# Reading the interface of a minibinder for a DUF433 protein

The starting design is an 86-residue minibinder whose three helices are modelled against a bacterial DUF433 domain-containing protein.

Target sequence: MTKKTEYKHIILNENQIPIIEGTTLKVVEIIMAKTSYGWSPEEIHFQHPYLTMSQIHAALAYYWEHQTELDADIEERENYAEEMQKESPETPFVQRLKSQGML

Starting binder sequence: SEELKKILLIFLVMFHDLAAELEQMFAENAPSDSISKKIEELTRATGEIIRLSKELPAEKQNEMESITLRLQEEAKRHRAAQEAAQ

The predicted pose of the binder on its target:
């Protein structure tokens, strides 16, 4: 069951994760992409043309009002990814990314 | 930067998890709407990996795009087959 939030366009999905209503896009995914590139809202819109500026600004506003919670979620995702990297043999693709300094 | 590398790794793990889940969903004949939602997530993960890895050789970026396109086409065939069976 989904729940509305105080923010237009932002709902909690069945797993209580903030998403943009009408999409499967999680707020943390927008924040992770924004942080990695240093993008403005306009640049986010250029890269994700299926979103409106209203949706993008709602996700950013939700993030700032829930920053402690969402930063912890991002950290948990980082920890999970590091554990998967330690526990799995490196694929040729991952090896090449490391040799190129991407990882 | 180190932060960029961590985020790239997160999207890479997410991509592989989504691809594996999609293969399982096709094997179990999951509803087309559920498959379409997973395909949207996979497509977004692919796009973020490509943007984060813009200095990668084009052939390496094409590998993930190729996997994504294949799964997108499989989802289209799955929906058509389910609609034909109704």
């Amino acid at each position: 069951m989904t729940k509305k939030t105080e923010y237009k366009h932002i709902i909690l999905n069945e797993n209580q994760i903030p998403i943009i209503e009408g999409t499967t896009l999680k707020v943390v995914e927008i924040i992770m992409a924004k942080t990695s590139y240093g993008w403005s809202p306009e640049e986010i819109h250029f890269q994700h043309p299926y979103l409106t500026m209203s949706q993008i600004h709602a996700a950013l506003a939700y993030y700032w009002e829930h920053q402690t919670e969402l930063d912890a979620d991002i950290e948990e995702r980082e920890n999970y990814a590091e554990e998967m990297q330690k526990e799995s043999p490196e694929t040729p693709f991952v090896q090449r990314l490391k040799s190129q300094g991407m990882l | 930067s180190e932060e960029l590398k961590k985020i790239l790794l997160i999207f890479l793990v997410m991509f592989h998890d989504l691809a594996a889940e999609l293969e399982q969903m096709f094997a179990e004949n999951a509803p087309s709407d559920s498959i379409s939602k997973k395909i949207e997530e996979l497509t977004r993960a692919t796009g973020e990996i490509i943007r984060l890895s813009k200095e990668l050789p084009a052939e390496k970026q094409n590998e993930m795009e190729s996997i994504t396109l294949r799964l997108q086409e499989e989802a289209k065939r799955h929906r058509a087959a389910q609609e034909a069976a109704q």

Every structure and every shift in binding described here is computed, not measured.

Binder helix 1 offers a largely hydrophobic face. Its Ile7, Ile10 and Phe11 gather around target Met32, its Val13 meets target Tyr80, Ala81 and Met84, and its Leu8 and Leu12 lie against the target's C-terminal end. Helix 2 is more polar, with binder Glu41 and Arg44 forming salt bridges to target Lys26 and Glu29, respectively. From helix 3, binder Lys60 and Met64 reach target Phe93.

Each variant is built on and compared with the reference, meaning the best design so far, initially the starting design. All changes are in the binder.

## Glu41Thr

The Glu41Thr variant is predicted to bind the target far less tightly than the reference. The glutamate on helix 2 pairs with target Lys26, whereas threonine is shorter and uncharged. Losing that salt bridge is a plausible cause, but the variant has no reliable binding pose, so its new contacts are unknown.

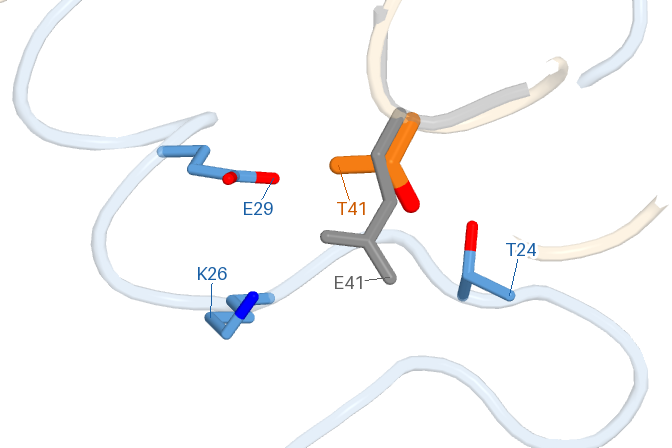
Glu41Thr laid onto the reference pose, with the old side chain gray, the new one orange, and target Thr24, Lys26 and Glu29 blue. In every panel, a dashed line is a polar contact in that particular model; the text follows the consensus of the predictions, so the two can differ.

## Glu41Trp and Arg51Lys

With Glu41Trp and Arg51Lys in place, the binder is expected to fall far short of the reference. Tryptophan puts a bulky, neutral ring where a charge faces target Lys26. Binder Arg51 rests on target Tyr37 and hydrogen-bonds to the side chain and backbone of target Gln47; lysine keeps its charge but lacks its flat, branched tip. No dependable pose emerges, and the effects of the two changes cannot be separated.

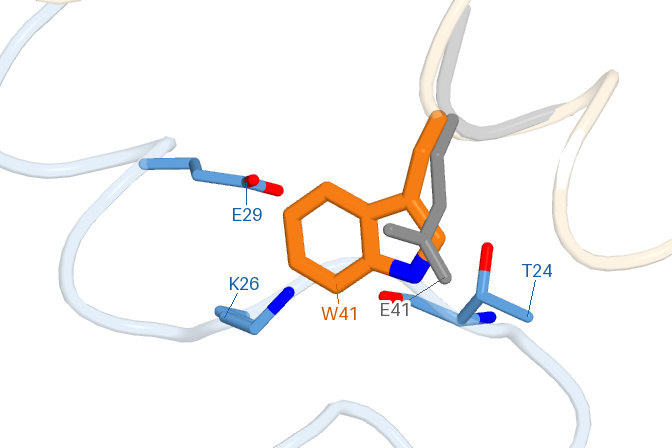
Glu41Trp overlaid on the reference pose beside target Thr24, Lys26 and Glu29.

## Arg44Val

For Arg44Val, the prediction is reduced binding. This helix 2 arginine hydrogen-bonds to target Thr24, lies against Leu25 and pairs with Glu29. Valine has neither the reach nor the polar groups for that work, which probably explains the drop, although the variant cannot be placed with confidence.

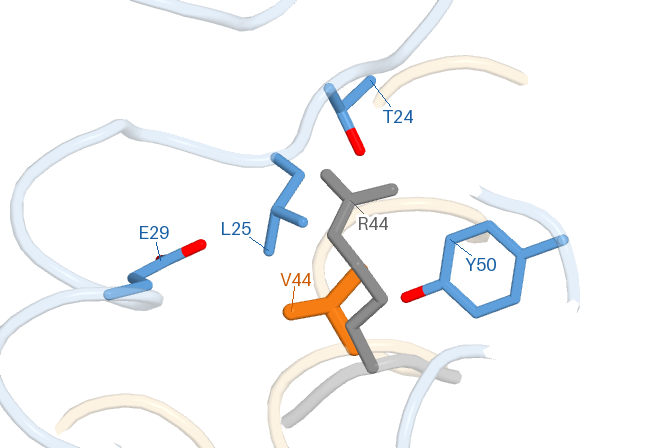
Arg44Val with target Thr24, Leu25, Glu29 and Tyr50.

## Glu41Thr and Ser53Leu

The complex carrying Glu41Thr and Ser53Leu is computed to be much weaker than that of the reference. The charge facing target Lys26 is removed again, and a small helix 2 serine beside target Met102 becomes larger and greasier. The resulting pose is uncertain. Since Glu41Thr alone already fares badly, we learn only that Ser53Leu does not rescue it.

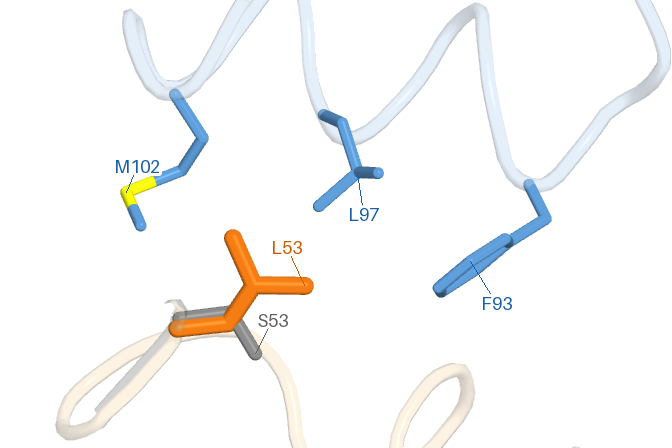
Ser53Leu superimposed on the reference pose near target Phe93, Leu97 and Met102.

## Glu41Ile

With Glu41Ile, the binder is predicted to underperform the reference by a wide margin. Isoleucine cannot form a salt bridge with target Lys26, and again no trustworthy pose results. Polar, aromatic and aliphatic replacements all fare poorly here, suggesting that the missing carboxylate is their common problem.

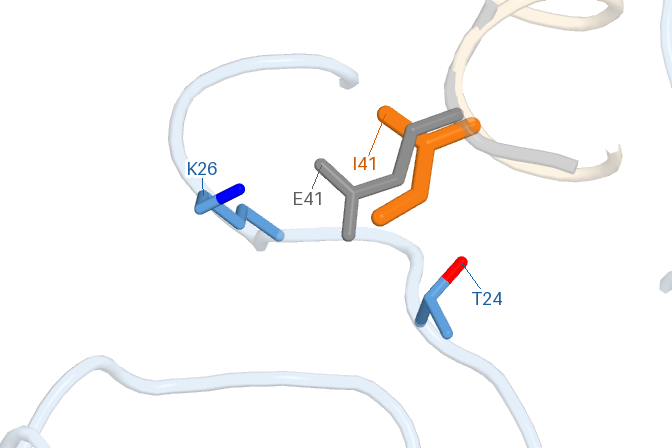
Glu41Ile laid onto the reference pose next to target Thr24 and Lys26.

## Phe11Tyr

The predicted call on Phe11Tyr is enhanced binding, and this variant becomes the reference. Both rings sit on helix 1 against target Met32, so tyrosine preserves the packing while adding a hydroxyl. That group may suit a site with target Glu29 nearby, though this model shows no hydrogen bond between them.

Elsewhere, binder Glu3 gains contact with target Thr35, while helix 2 gives up some packing on target Thr24 and hydrogen bonds to His48 and the Gln47 backbone. The contacts alone do not explain the gain.

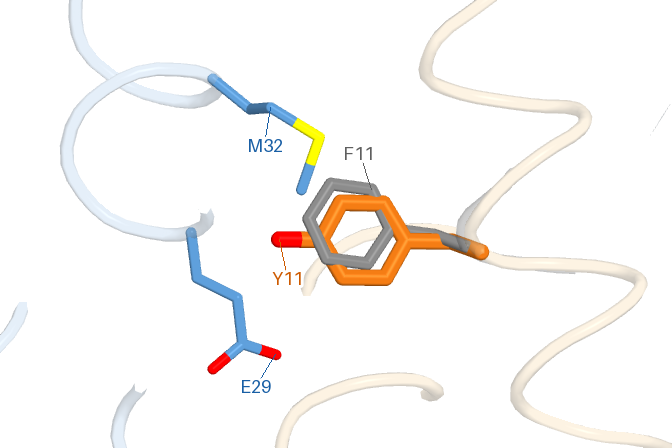
Phe11Tyr with target Glu29 and Met32.

## Lys37Tyr and Glu40Asn

The variant with Lys37Tyr and Glu40Asn is modelled as binding less tightly than the reference. Both original helix 2 residues touch target Thr24. Tyrosine maintains that contact, but the shorter asparagine only grazes it. Binder Arg44 regains packing on the same threonine, and binder Lys6 leaves target Glu78. Shorter reach or the removal of charges could matter, but neither change is tested alone.

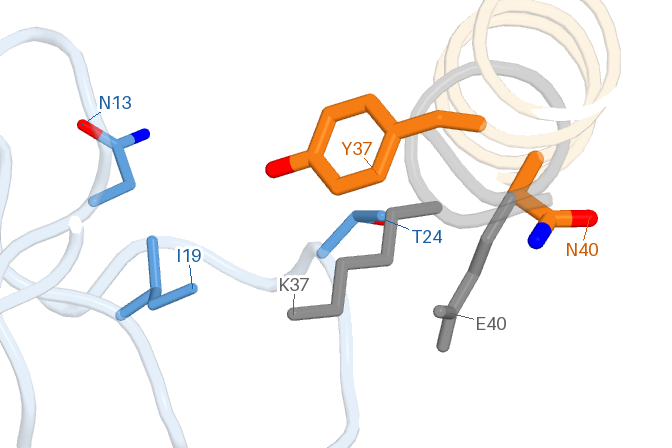
Lys37Tyr and Glu40Asn near target Asn13, Ile19 and Thr24.

## Glu3Lys

With Glu3Lys in place, the binder is predicted to outbind the reference, and the change is carried forward. Near the start of helix 1, the glutamate touches target Thr35 but also sits close to the negative charge of target Glu78. Lysine merely brushes Thr35 and forms no salt bridge, while binder Leu12 loses contact with target Leu97 and Leu103. Since packing does not improve, relief of charge repulsion is the likelier explanation.

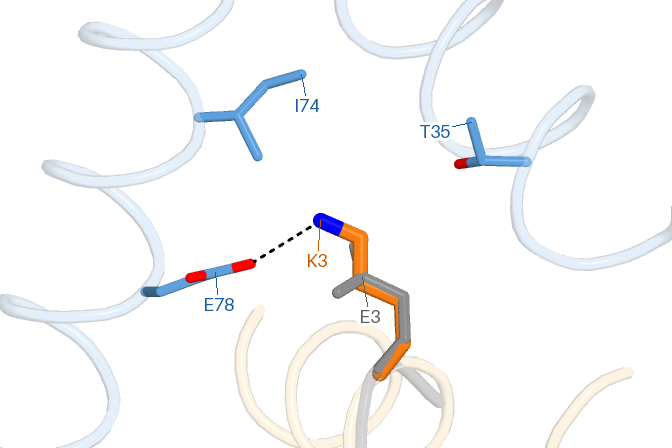
Glu3Lys with target Thr35, Ile74 and Glu78.

## Val13Ile

For Val13Ile, the prediction is sharply reduced binding. Isoleucine meets the same target residues as this helix 1 valine, namely Tyr80, Ala81 and Met84, while binder Glu48 loses its hydrogen bond to target Tyr37. One reading is that the site is already full, so even one extra carbon disturbs how the binder sits.

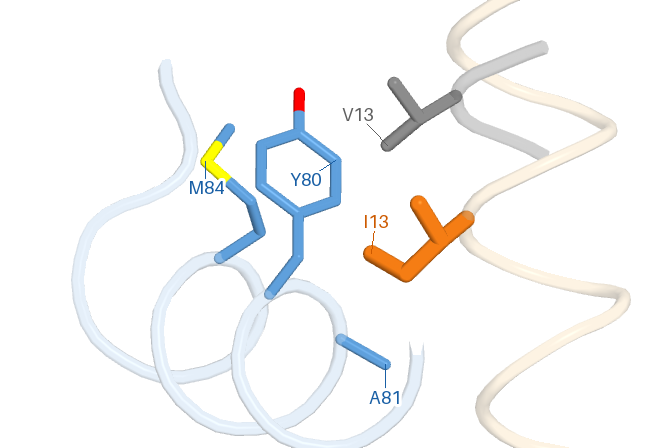
Val13Ile against target Tyr80, Ala81 and Met84.

## Arg44Gln and Glu55Leu

The variant with Arg44Gln and Glu55Leu is expected to hold the target far less tightly than the reference does. Glutamine can donate hydrogen bonds, but it is shorter than arginine and cannot replace the salt bridge to target Glu29. Binder Glu55 lies in a loop with no consistent target contact. Suspicion therefore falls on position 44, as with Arg44Val, but the paired change and an unresolved pose leave this unproven.

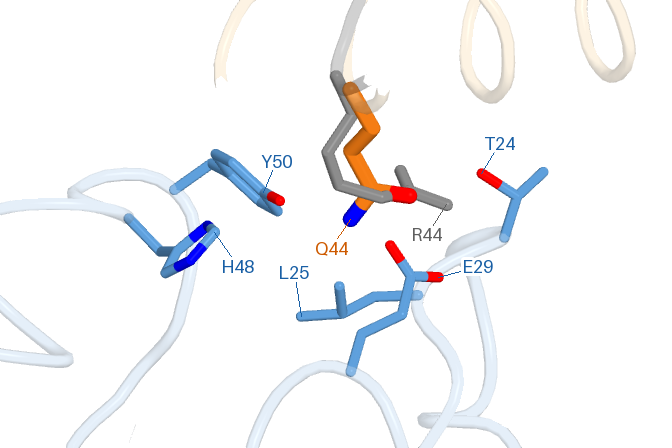
Arg44Gln overlaid on the reference pose among target Thr24, Leu25, Glu29, His48 and Tyr50.

## Val13Asn and Ser53Trp

With Val13Asn and Ser53Trp, the binder trails far behind the reference in predicted binding. Asparagine brings a polar amide to the hydrophobic patch of target Tyr80, Ala81 and Met84, where shedding water would probably be costly. Binder Ser53 has no regular target partner in this reference, but tryptophan adds considerable bulk there. Either change could be responsible, and there is no credible pose to consult.

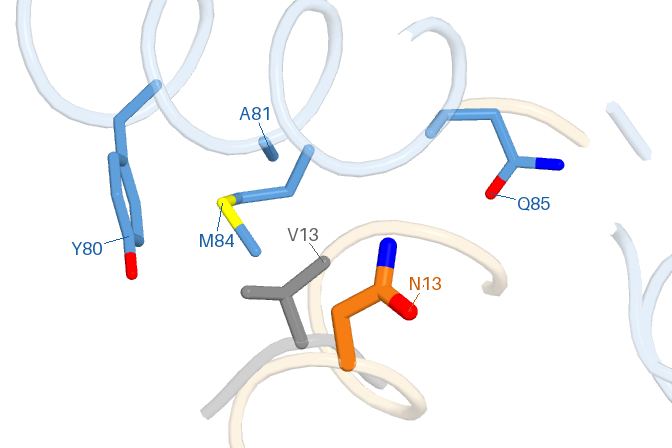
Val13Asn superimposed on the reference pose beside target Tyr80, Ala81, Met84 and Gln85.

## Val13Leu

The computed verdict on Val13Leu is a large loss of binding. Leucine still touches target Tyr80, Ala81 and Met84, but hydrogen bonds disappear between binder Asp17 and target Tyr80 and between binder Glu48 and target Tyr37. Leucine and isoleucine branch differently yet both fare badly, which points to their extra size. A chemically conservative change can be disruptive where the fit is close.

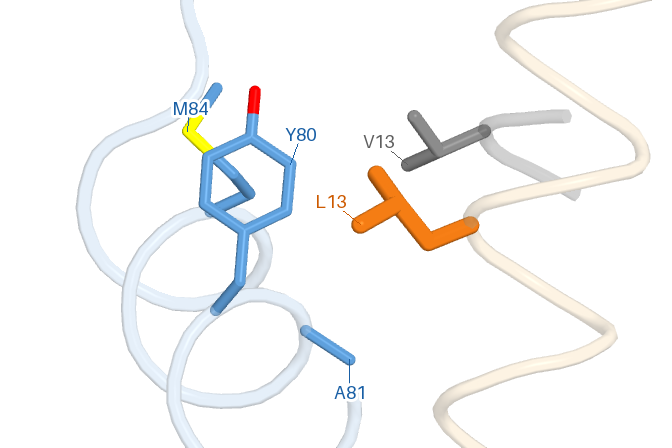
Val13Leu against target Tyr80, Ala81 and Met84.

## Leu18Ala and Lys60Glu

The variant with Leu18Ala and Lys60Glu is predicted to bind about as tightly as the reference, and it is not kept. In this comparison, neither position 18 on helix 1 nor position 60 on helix 3 holds a lasting target contact before or after. The pose nevertheless shifts, bringing binder Ile7 onto target Thr35 and binder Glu55 onto target Tyr37.

The salt bridge from binder Glu41 to target Lys26 is lost. The new packing may compensate, but this also warns that the bridge may not wholly explain the sensitivity of position 41.

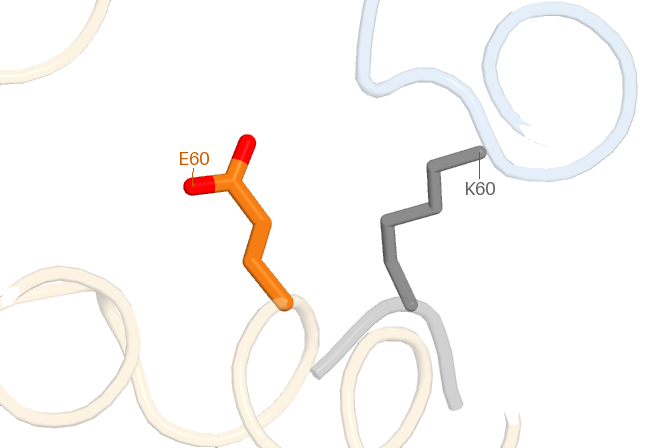
Lys60Glu with the old binder laid onto the new pose and no target residue close enough to draw.

## Ile7Leu

With Ile7Leu in place, the binder is expected to outperform the reference, and it takes over that role. Both isomers reach from helix 1 to target Met32 and Ser36. Their neighbors rearrange, however: binder Lys3, Leu4 and Leu8 gain contacts with target Ser36, Tyr37 and Leu103, respectively. Binder Lys6 and Tyr11 lose their packing on target Glu78 and Met32, and binder Glu48 loses its hydrogen bond to target Tyr37. The helix may settle more comfortably, though this mixed exchange offers no clear cause.

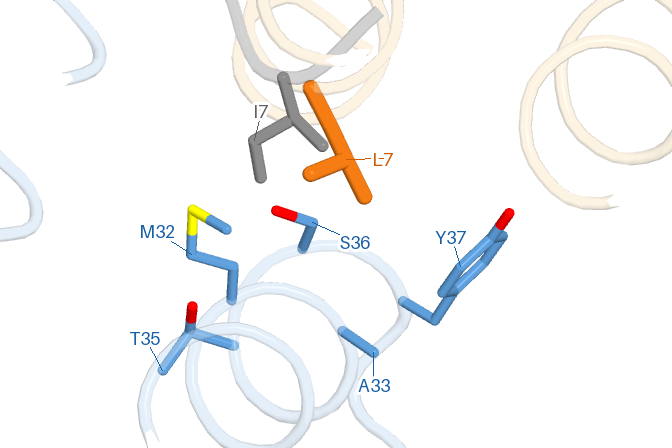
Ile7Leu with target Met32, Ala33, Thr35, Ser36 and Tyr37.

## Leu4Gly and Leu8Trp

For Leu4Gly with Leu8Trp, the prediction is greatly weakened binding. On helix 1, Leu4 covers target Ser36 and Tyr37, and Leu8 nestles against target Leu97 and Leu103. Glycine removes a side chain and tends to destabilize helices, while tryptophan may overfill a space suited to leucine. The variant finds no convincing pose, and either or both effects could contribute.

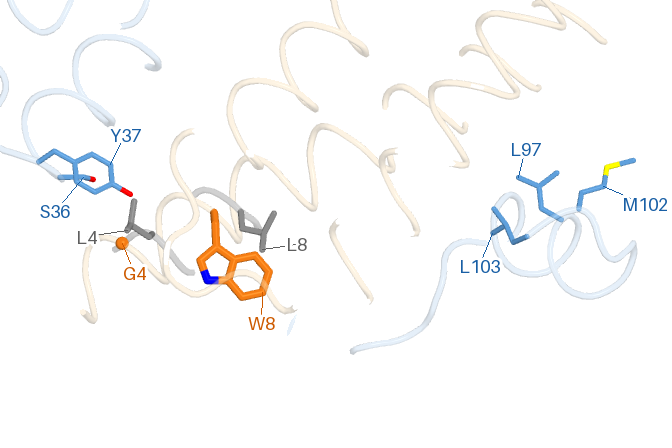
Leu4Gly and Leu8Trp with target Ser36, Tyr37, Leu97, Met102 and Leu103.

## Lys60Ala and Met64Ile

The complex carrying Lys60Ala and Met64Ile is computed to be tighter than that of the reference, so both helix 3 changes are kept. Beforehand, binder Lys60 lies against target Phe93 and Arg96, placing positive charges close together. Alanine still touches Arg96 without that repulsion. Isoleucine retains methionine's contact with Phe93 using a less flexible side chain, and binder Leu7 gains contact with target Tyr37.

Charge relief and firmer packing are both plausible, and neither change can take sole credit. The earlier variant containing Lys60Glu also removes the positive charge, without a gain, but from a model in which the lysine is not engaged.

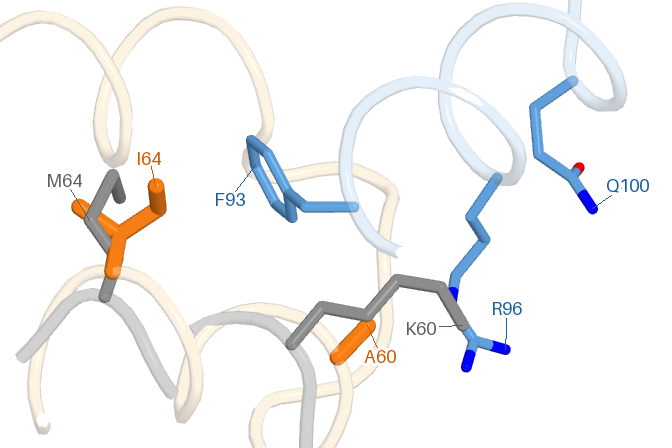
Lys60Ala and Met64Ile near target Phe93, Arg96 and Gln100.

## Met14Val

With Met14Val, the binder is predicted to roughly match the reference, which stays unchanged. Neither side chain at this helix 1 position engages the target consistently, which probably explains the tolerance. Binder Ile10 loses contact with target Met32 at no evident cost.

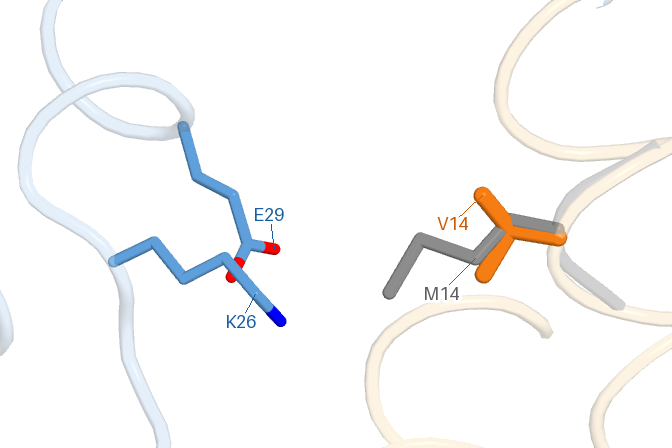
Met14Val with target Lys26 and Glu29.

## Ile49Val

The predicted call on Ile49Val is essentially unchanged binding, so isoleucine stays. Valine is a carbon smaller but still reaches from helix 2 to target Phe93. Binder Lys6 gains a salt bridge to target Glu78, binder Tyr11 gains packing on target Glu29, and binder Leu12 parts from target Leu103. A new salt bridge in a model does not guarantee a better outcome.

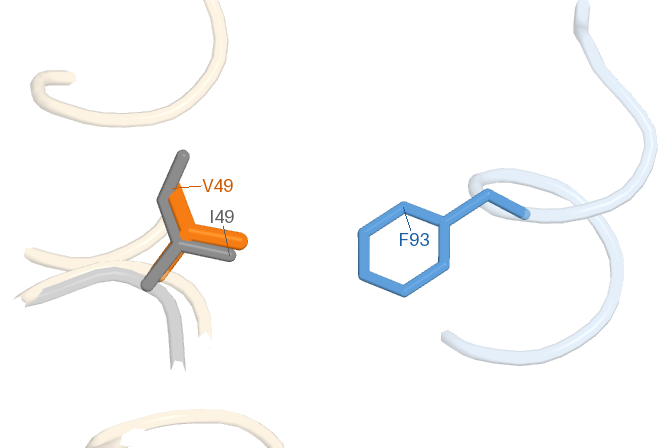
Ile49Val beside target Phe93.

## Leu7Val

The Leu7Val variant is modelled as binding about as tightly as the reference, and leucine is retained. Valine keeps contact with target Met32 and Tyr37 but loses Ser36. In possible compensation, binder Tyr11 returns to target Met32, and binder Glu48 both touches and hydrogen-bonds to target Tyr37. Valine branches next to the backbone just as isoleucine does, so branching alone is unlikely to explain leucine's earlier advantage.

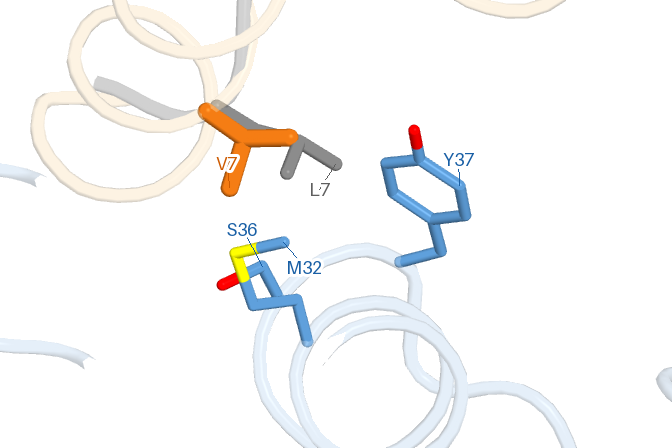
Leu7Val with target Met32, Ser36 and Tyr37.

## The final design

The best design of the series carries Glu3Lys, Ile7Leu, Phe11Tyr, Lys60Ala and Met64Ile.

Final binder sequence: SEKLKKLLLIYLVMFHDLAAELEQMFAENAPSDSISKKIEELTRATGEIIRLSKELPAEAQNEIESITLRLQEEAKRHRAAQEAAQ

It is predicted to bind far better than the starting design, and its interface is modelled with confidence. In this complex, binder Tyr11 does hydrogen-bond to target Glu29, which also remains paired with binder Arg44.

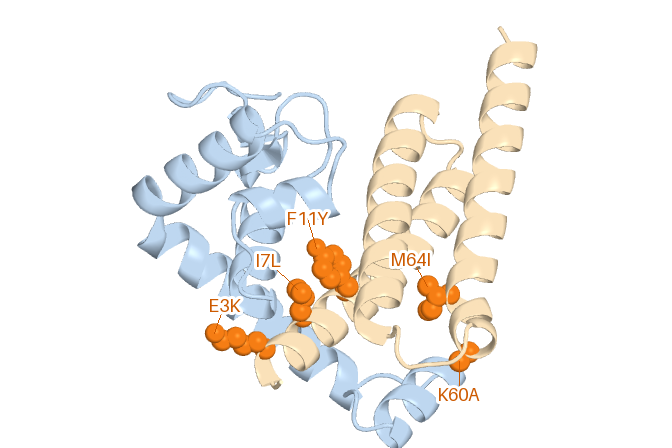
The whole final complex, with the target pale blue, the binder pale orange and the side chains that differ from the start as orange spheres.

## What this target wants from a binder

The predictions favor a closely fitted hydrophobic face on binder helix 1. That means valine at position 13 against target Tyr80, Ala81 and Met84, and leucine at position 7 against target Met32, where valine does about as well. Leucines at binder positions 4 and 8 are worth retaining, although they are only tested together. Tyrosine is preferred to phenylalanine at position 11, near target Glu29.

On helix 2, the predictions favor long, charged side chains: Glu41 facing target Lys26, and Arg44 spanning target Thr24 and Glu29. Around target Phe93 and Arg96, they favor compact nonpolar residues, with isoleucine or valine at binder position 49 and the pairing of Ala60 with Ile64. At binder position 3, near target Glu78, lysine is preferred to glutamate.

The models argue against enlarging binder Val13, replacing binder Glu41 or Arg44 with neutral residues, and combining glycine at position 4 with tryptophan at position 8. More tentatively, they suggest keeping like charges away from target Glu78 and Arg96.